Designing a minibinder against a UspA domain protein

The target, a UspA domain-containing protein from a Clostridiaceae bacterium (possibly a single domain of it): MKTRKQERKKTVLVWVTNPDACQSIVSAGRKLADDNKVELVIVSIQGSIKGDWNNRASDLKKLSEAAKSADAELTVVYSDDMYEAAHDTIKRFKPMIMVTGLPGNLGAGSFLEQIMNMAPGVPIYSVDMKENMKRLDTISLRIS

The starting 74-residue minibinder: SEAEELFEELITLFKRLVNQLPSVPKKLSPRFRRILKEFEKKVKEYKEMVSSDSEELKFYEQSLEFFKKEAAQQ

Predicted starting complex, target first:
Amino acid sequence: MKTRKQERKKTVLVWVTNPDACQSIVSAGRKLADDNKVELVIVSIQGSIKGDWNNRASDLKKLSEAAKSADAELTVVYSDDMYEAAHDTIKRFKPMIMVTGLPGNLGAGSFLEQIMNMAPGVPIYSVDMKENMKRLDTISLRIS
Amino acid sequence: SEAEELFEELITLFKRLVNQLPSVPKKLSPRFRRILKEFEKKVKEYKEMVSSDSEELKFYEQSLEFFKKEAAQQ
Repeated sequence: MKTRKQERKKTVLVWVTNPDACQSIVSAGRKLADDNKVELVIVSIQGSIKGDWNNRASDLKKLSEAAKSADAELTVVYSDDMYEAAHDTIKRFKPMIMVTGLPGNLGAGSFLEQIMNMAPGVPIYSVDMKENMKRLDTISLRIS
Repeated sequence: SEAEELFEELITLFKRLVNQLPSVPKKLSPRFRRILKEFEKKVKEYKEMVSSDSEELKFYEQSLEFFKKEAAQQ
């Protein structure tokens, strides 16, 4: 007889890199979470807080307001090792879908490509400011 | 120095408070309130040790204001 699995419920995970421009991304994530009857998690990986003081409190406030408006769980990680932080986050939340903003600030071998490798088979969607969604793949990241 | 030790303690408390935010599903935990009270005390101590223009102090004061606002919501 196997013991019952001790697993967190699956989620829709929204990656927020720009707290000032996250409303469309969070809104899209809420719709996806509702459609799939799962919880919505907003995650922001910030660099170490031993610097860049000017906007850190304001950014946290903006992230909190966005999470509240979407009835979402918020996680903020302060780390200079973005890949380790992302890996731990994916392992913790076990997303069935991931959502992000436009990939224009990322290179082909960048954060999003690494996230795709960390969660193979999990679809990733980019969302623009008008809430248009596009599924990402490795070729799309390199061309865009 | 005492100010450097207090700075590191404040960073630790800040991270603990942030970590409690996802677990506040519209109700404030007693643990959050205890950490916040300690954070506020140490911010006041830090303020006495550094320049009023300190960027670190501004960050802690803005963070304190934010967490106190969160604590006031039901």

The site spans target loop residues Ile49 and Trp53, a helix bearing Leu60, Lys61 and Lys68, and a strand bearing Val76 and Tyr78. The binder meets it with helices 1 and 3. All structures and binding outcomes here are computational estimates, and none has been measured. Each variant is built on and compared with the working design, the best so far.

1. What does E8K+F66D+F67L do to the starting design? Result: it is strongly disfavored by the calculation, with no reliable pose. Binder Glu8 pairs with target Lys50, while Phe66 and Phe67 cover target Leu60. Reversing that charge and putting aspartate against a hydrophobic side chain could both be costly.

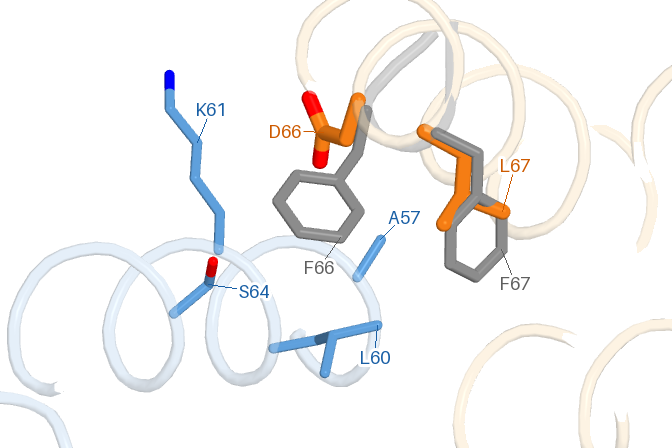
F66D+F67L near target Leu60, Lys61 and Ser64, with old side chains gray, new ones orange and target residues blue. The close-ups each come from a single predicted structure, whose polar contacts are dashed; the text goes by what most predictions agree on, which may be fewer bonds.

2. How does Q20V+S23Q+V24A fare? Result: it is expected to help, and becomes the working design. None of these positions previously holds a steady contact. Binder loop residue Gln23 now lies against target Glu73 and Leu74, hydrogen bonding to the Leu74 backbone, so its longer reach may contribute. Ala24 only grazes target Asp71, and Val20 makes no lasting contact.

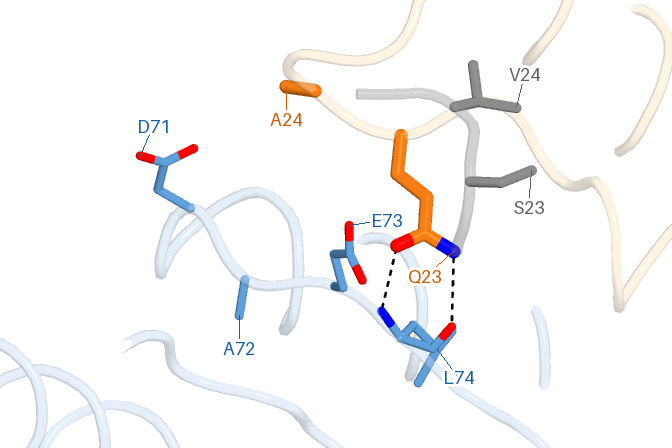
S23Q+V24A beside target Asp71, Glu73 and Leu74.

3. What about E55R+F67I, both in helix 3? Result: the modelled interaction gets much weaker, and the binder cannot be placed confidently. Binder Glu55 rests on target Trp53, and Phe67 on target Leu60. Isoleucine may cover that leucine less well than a ring, though the charge reversal could also matter.

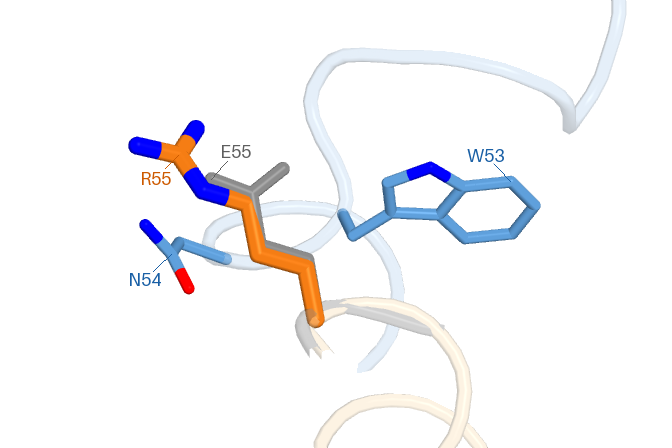
E55R near target Trp53 and Asn54.

4. Where does F7V+F59E+F66Y take the design? Result: it is expected to hurt badly, leaving the pose uncertain. Binder Phe59 nestles among target Ile49, Trp53, Arg56 and Ala57, where glutamate would put charge into largely nonpolar surroundings. The variant also shrinks Phe7, beside target Lys50 and Trp53, and adds a hydroxyl to Phe66.

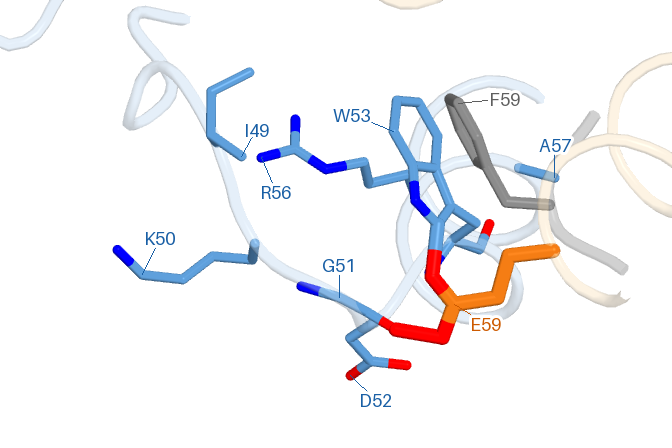
F59E among target Ile49, Trp53, Arg56 and Ala57.

5. And K15R+F59I+F66E? Result: the variant is predicted to bind far more weakly, without a dependable pose. Binder position 15, next to target Ile49, stays positive, but two interface rings disappear. Isoleucine lacks the flat face of Phe59, and glutamate at 66 seems a poor partner for target Leu60.

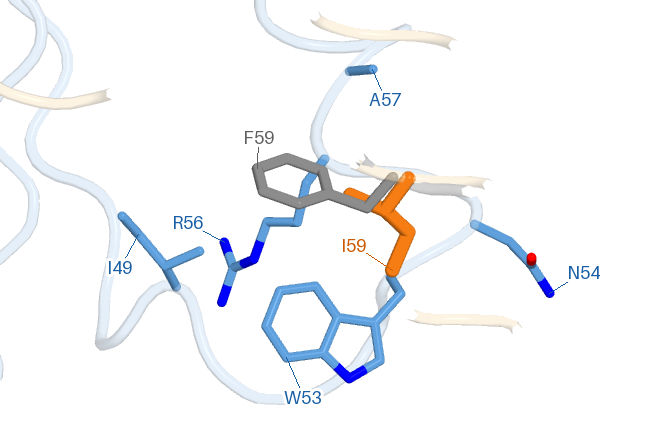
F59I near target Ile49, Trp53 and Ala57.

6. What happens with F7V+L10A in helix 1? Result: the pair is expected to enhance affinity and is carried forward. Binder Val7 only brushes target Lys50 and Trp53, where Phe7 packed, and position 10 has no steady contact either way. Binder Ile11 gains contact with target Lys50, and Tyr60 with target Trp53, so removing bulk may let neighbors settle in.

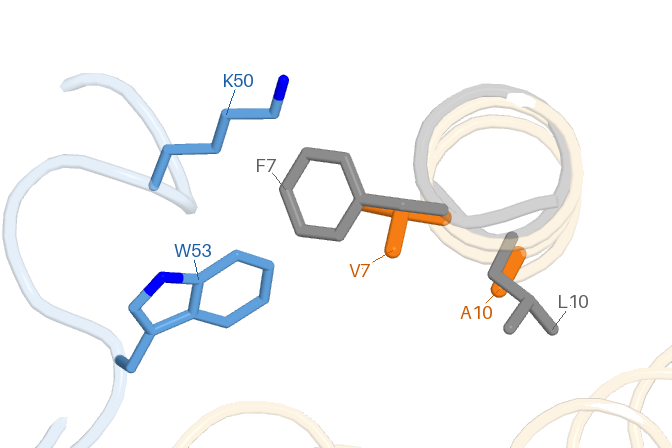
F7V+L10A with target Lys50 and Trp53.

7. How does the calculation judge E55P+E56K+Q74N? Result: it is disfavored. Proline at binder position 55 gives up the glutamate's hydrogen bond to target Asn54 and scarcely reaches target Trp53. Binder Lys56 keeps the contact with that tryptophan, and position 74 stays off the interface. The lost bond is visible, but may not be the cause.

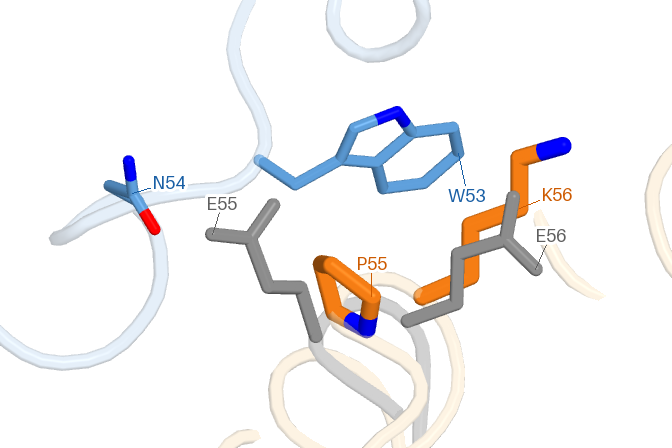
E55P+E56K beside target Trp53 and Asn54.

8. What follows from E56D+Y60F+E70N? Result: the modelled interaction weakens sharply, and no convincing pose emerges. Binder Glu56 and Tyr60 both lean on target Trp53; one is shortened and the other loses its hydroxyl. Neutral asparagine also cannot preserve the salt bridge from binder Glu70 to target Lys68. Any of these could contribute.

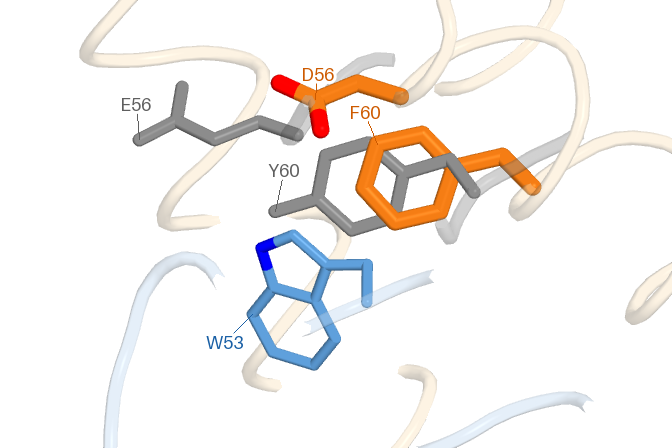
E56D+Y60F around target Trp53.

9. What is the effect of E8M+F66Y+E70S? Result: it is expected to reduce affinity greatly, with the placement unresolved. The binder loses two acids, Glu8 and Glu70, that pair with target Lys50 and Lys68. Tyrosine keeps a ring at 66, but its hydroxyl may fit poorly by target Leu60, Lys61 and Ser64.

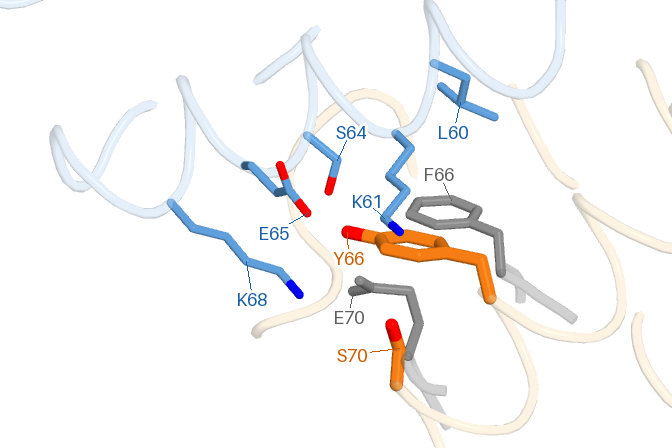
F66Y+E70S near target Leu60, Lys61, Ser64 and Lys68.

10. How about I11S+N19V+E70Y? Result: the calculation heavily disfavors it and settles on no trustworthy pose. Small, polar serine is unlikely to replace binder Ile11 against target Ile49, Lys50 and Trp53, and the salt bridge to target Lys68 is removed again. Binder Asn19 has no steady contact to lose.

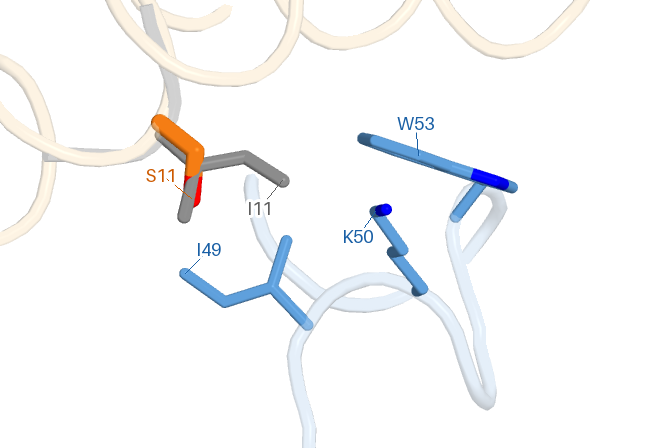
I11S near target Ile49, Lys50 and Trp53.

11. What does K15Y+E56R+K69E bring? Result: it is predicted to bind much more tightly, and becomes the working design. Binder Tyr15 keeps the lysine's contacts with target Ile49 and Tyr78 and adds a hydrogen bond to the Ile49 backbone. Binder Arg56 still packs on target Trp53, a natural partner for a cation. K69E removes a positive charge near target Lys61, presumably easing repulsion. All three may contribute, and the gain comes despite binder Glu8 losing its salt bridge and Ile11 leaving target Lys50 and Trp53.

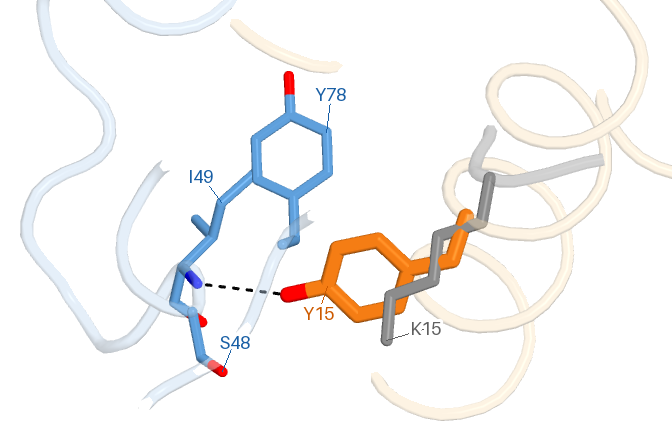
K15Y beside target Ser48, Ile49 and Tyr78.

12. What do the two tyrosines of Q23Y+F59Y do? Result: they are expected to hurt severely, and the pose becomes unreliable. Binder Gln23 by now only skims target Glu73 and Arg92, whereas Phe59 remains among target Ile49, Trp53, Arg56 and Ala57. That niche may not accept a hydroxyl, though bulk at 23 could also interfere.

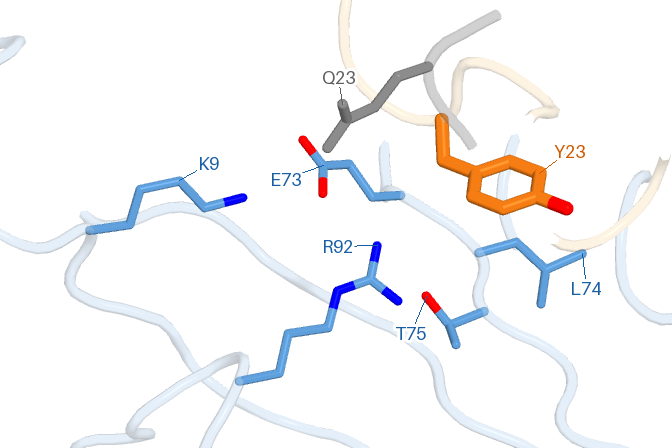
Q23Y near target Glu73, Leu74 and Arg92.

13. How does I11V+P25K compare? Result: predicted binding is about the same, so the working design stays. Binder position 11 trades target Ile49 for Trp53, which Val7 also contacts. In the binder's loop, Lys25 forms a salt bridge with target Asp71. New contacts evidently need not yield a net gain.

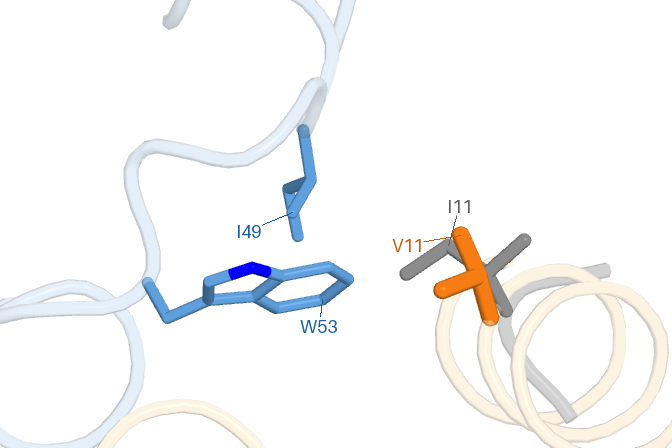
I11V with target Ile49 and Trp53.

14. What comes of V18Y+F66M? Result: the modelled interaction is far weaker, with no firm placement. Binder Val18 fits against target Val76 and Tyr78, where tyrosine may be too large. Methionine keeps position 66 hydrophobic but gives up the flat ring against target Leu60.

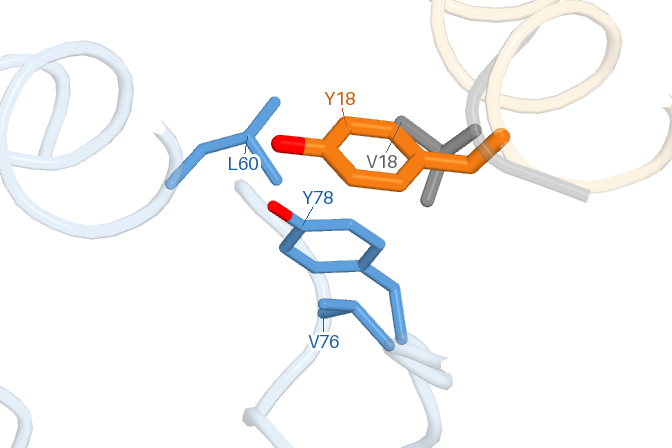
V18Y near target Leu60, Val76 and Tyr78.

15. What about E8D+I11V+T12P, all in helix 1? Result: the calculation sees little difference, and the variant is not kept. Binder positions 8 and 12 lack steady contacts before and after. Val11 again shifts from target Ile49 to Trp53, which Glu55 also meets, while Val18 loses target Val76. Proline often disturbs helices, and the contacts do not explain its tolerance here.

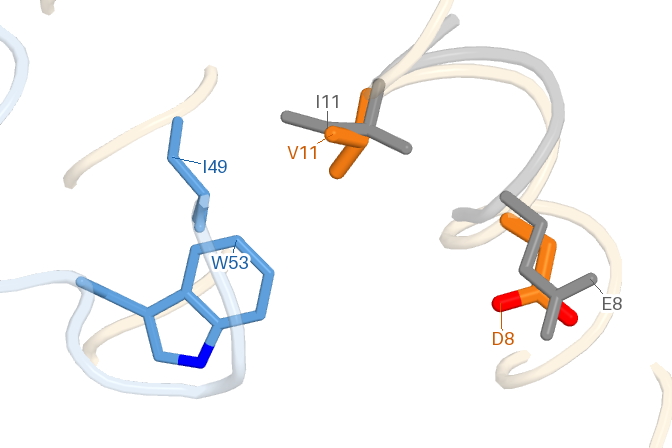
E8D+I11V with target Ile49 and Trp53.

16. Where does L6V+E55P land? Result: expected affinity is essentially unchanged, and the working design stands. Binder position 6 stays off the interface. Pro55 exchanges the glutamate's hydrogen bond and packing with target Asn54 for packing on target Trp53. That bond therefore seems dispensable, and proline alone may not explain variant 7.

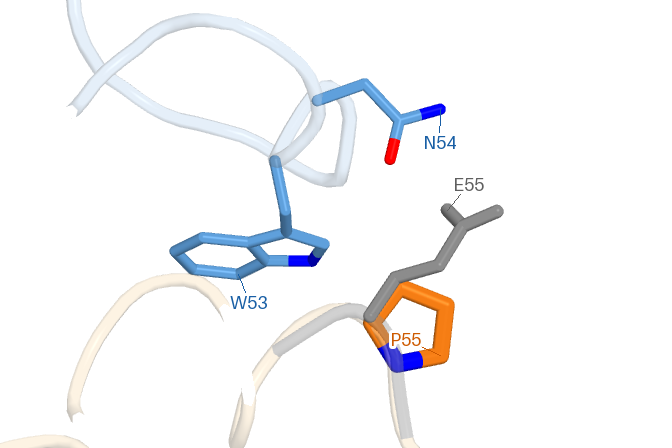
E55P beside target Trp53 and Asn54.

17. How does I11V+F14I+Q73F perform? Result: it is predicted to bind much more weakly, in no well-defined pose. Binder Phe14 spans target Ile49, Leu60 and Tyr78, probably too much ground for isoleucine. Phenylalanine cannot make binder Gln73's side-chain hydrogen bond to target Lys68. Since I11V is tolerated in two other variants, suspicion falls on these two mutations.

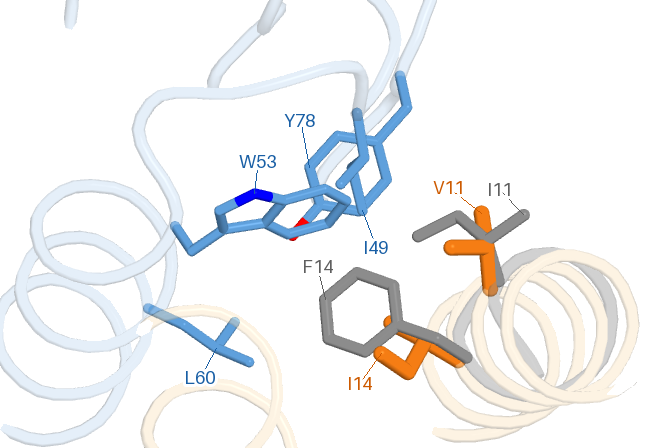
I11V+F14I among target Ile49, Trp53, Leu60 and Tyr78.

18. What does Y15E+E55P do? Result: it is expected to reduce affinity sharply. Binder Glu15 loses the tyrosine's hydrogen bond to the target Ile49 backbone and hardly reaches Ile49 or target Tyr78. Pro55 only grazes target Trp53 and Asn54, although Ile11 regains Trp53. Because E55P is tolerated in variant 16, losing Tyr15 is the likelier cause.

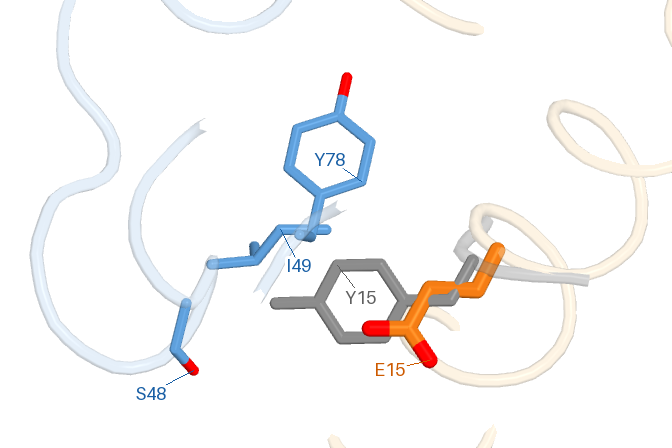
Y15E beside target Ser48, Ile49 and Tyr78.

The best design is variant 11, carrying F7V+L10A+K15Y+Q20V+S23Q+V24A+E56R+K69E. Its modelled interface is confident, and it is predicted to bind much more tightly than the start.

Its sequence: SEAEELVEEAITLFYRLVNVLPQAPKKLSPRFRRILKEFEKKVKEYKEMVSSDSERLKFYEQSLEFFKEEAAQQ

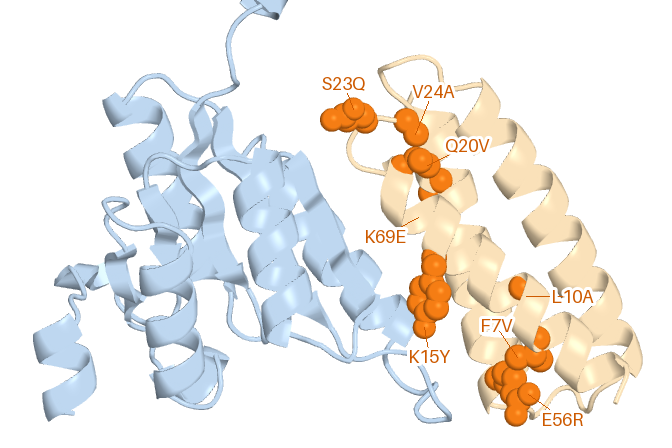
The final complex, with the target pale blue, the binder pale orange and side chains that differ from the start as orange spheres.

What does this target want from a binder? Most evidence comes from combined mutations, so individual preferences are inferences. The predictions favor phenylalanines at binder positions 14, 59, 66 and 67, covering the hydrophobic surface formed by target Ile49, Trp53, Leu60 and Tyr78. Beside them they favor isoleucine or valine at 11, a compact valine at 18, and tyrosine at 15, which combines packing with a hydrogen bond to the target backbone.

At the edges, the favored binder has Arg56 against target Trp53, Glu70 and Gln73 facing target Lys68, and no positive charge at 69 near target Lys61. Small residues suit binder positions 7 and 10 together. The calculations argue against replacing the four phenylalanines, even with tyrosine at 59 or 66, and against putting charge into the hydrophobic patch, enlarging position 18 or removing the partners of target Lys68.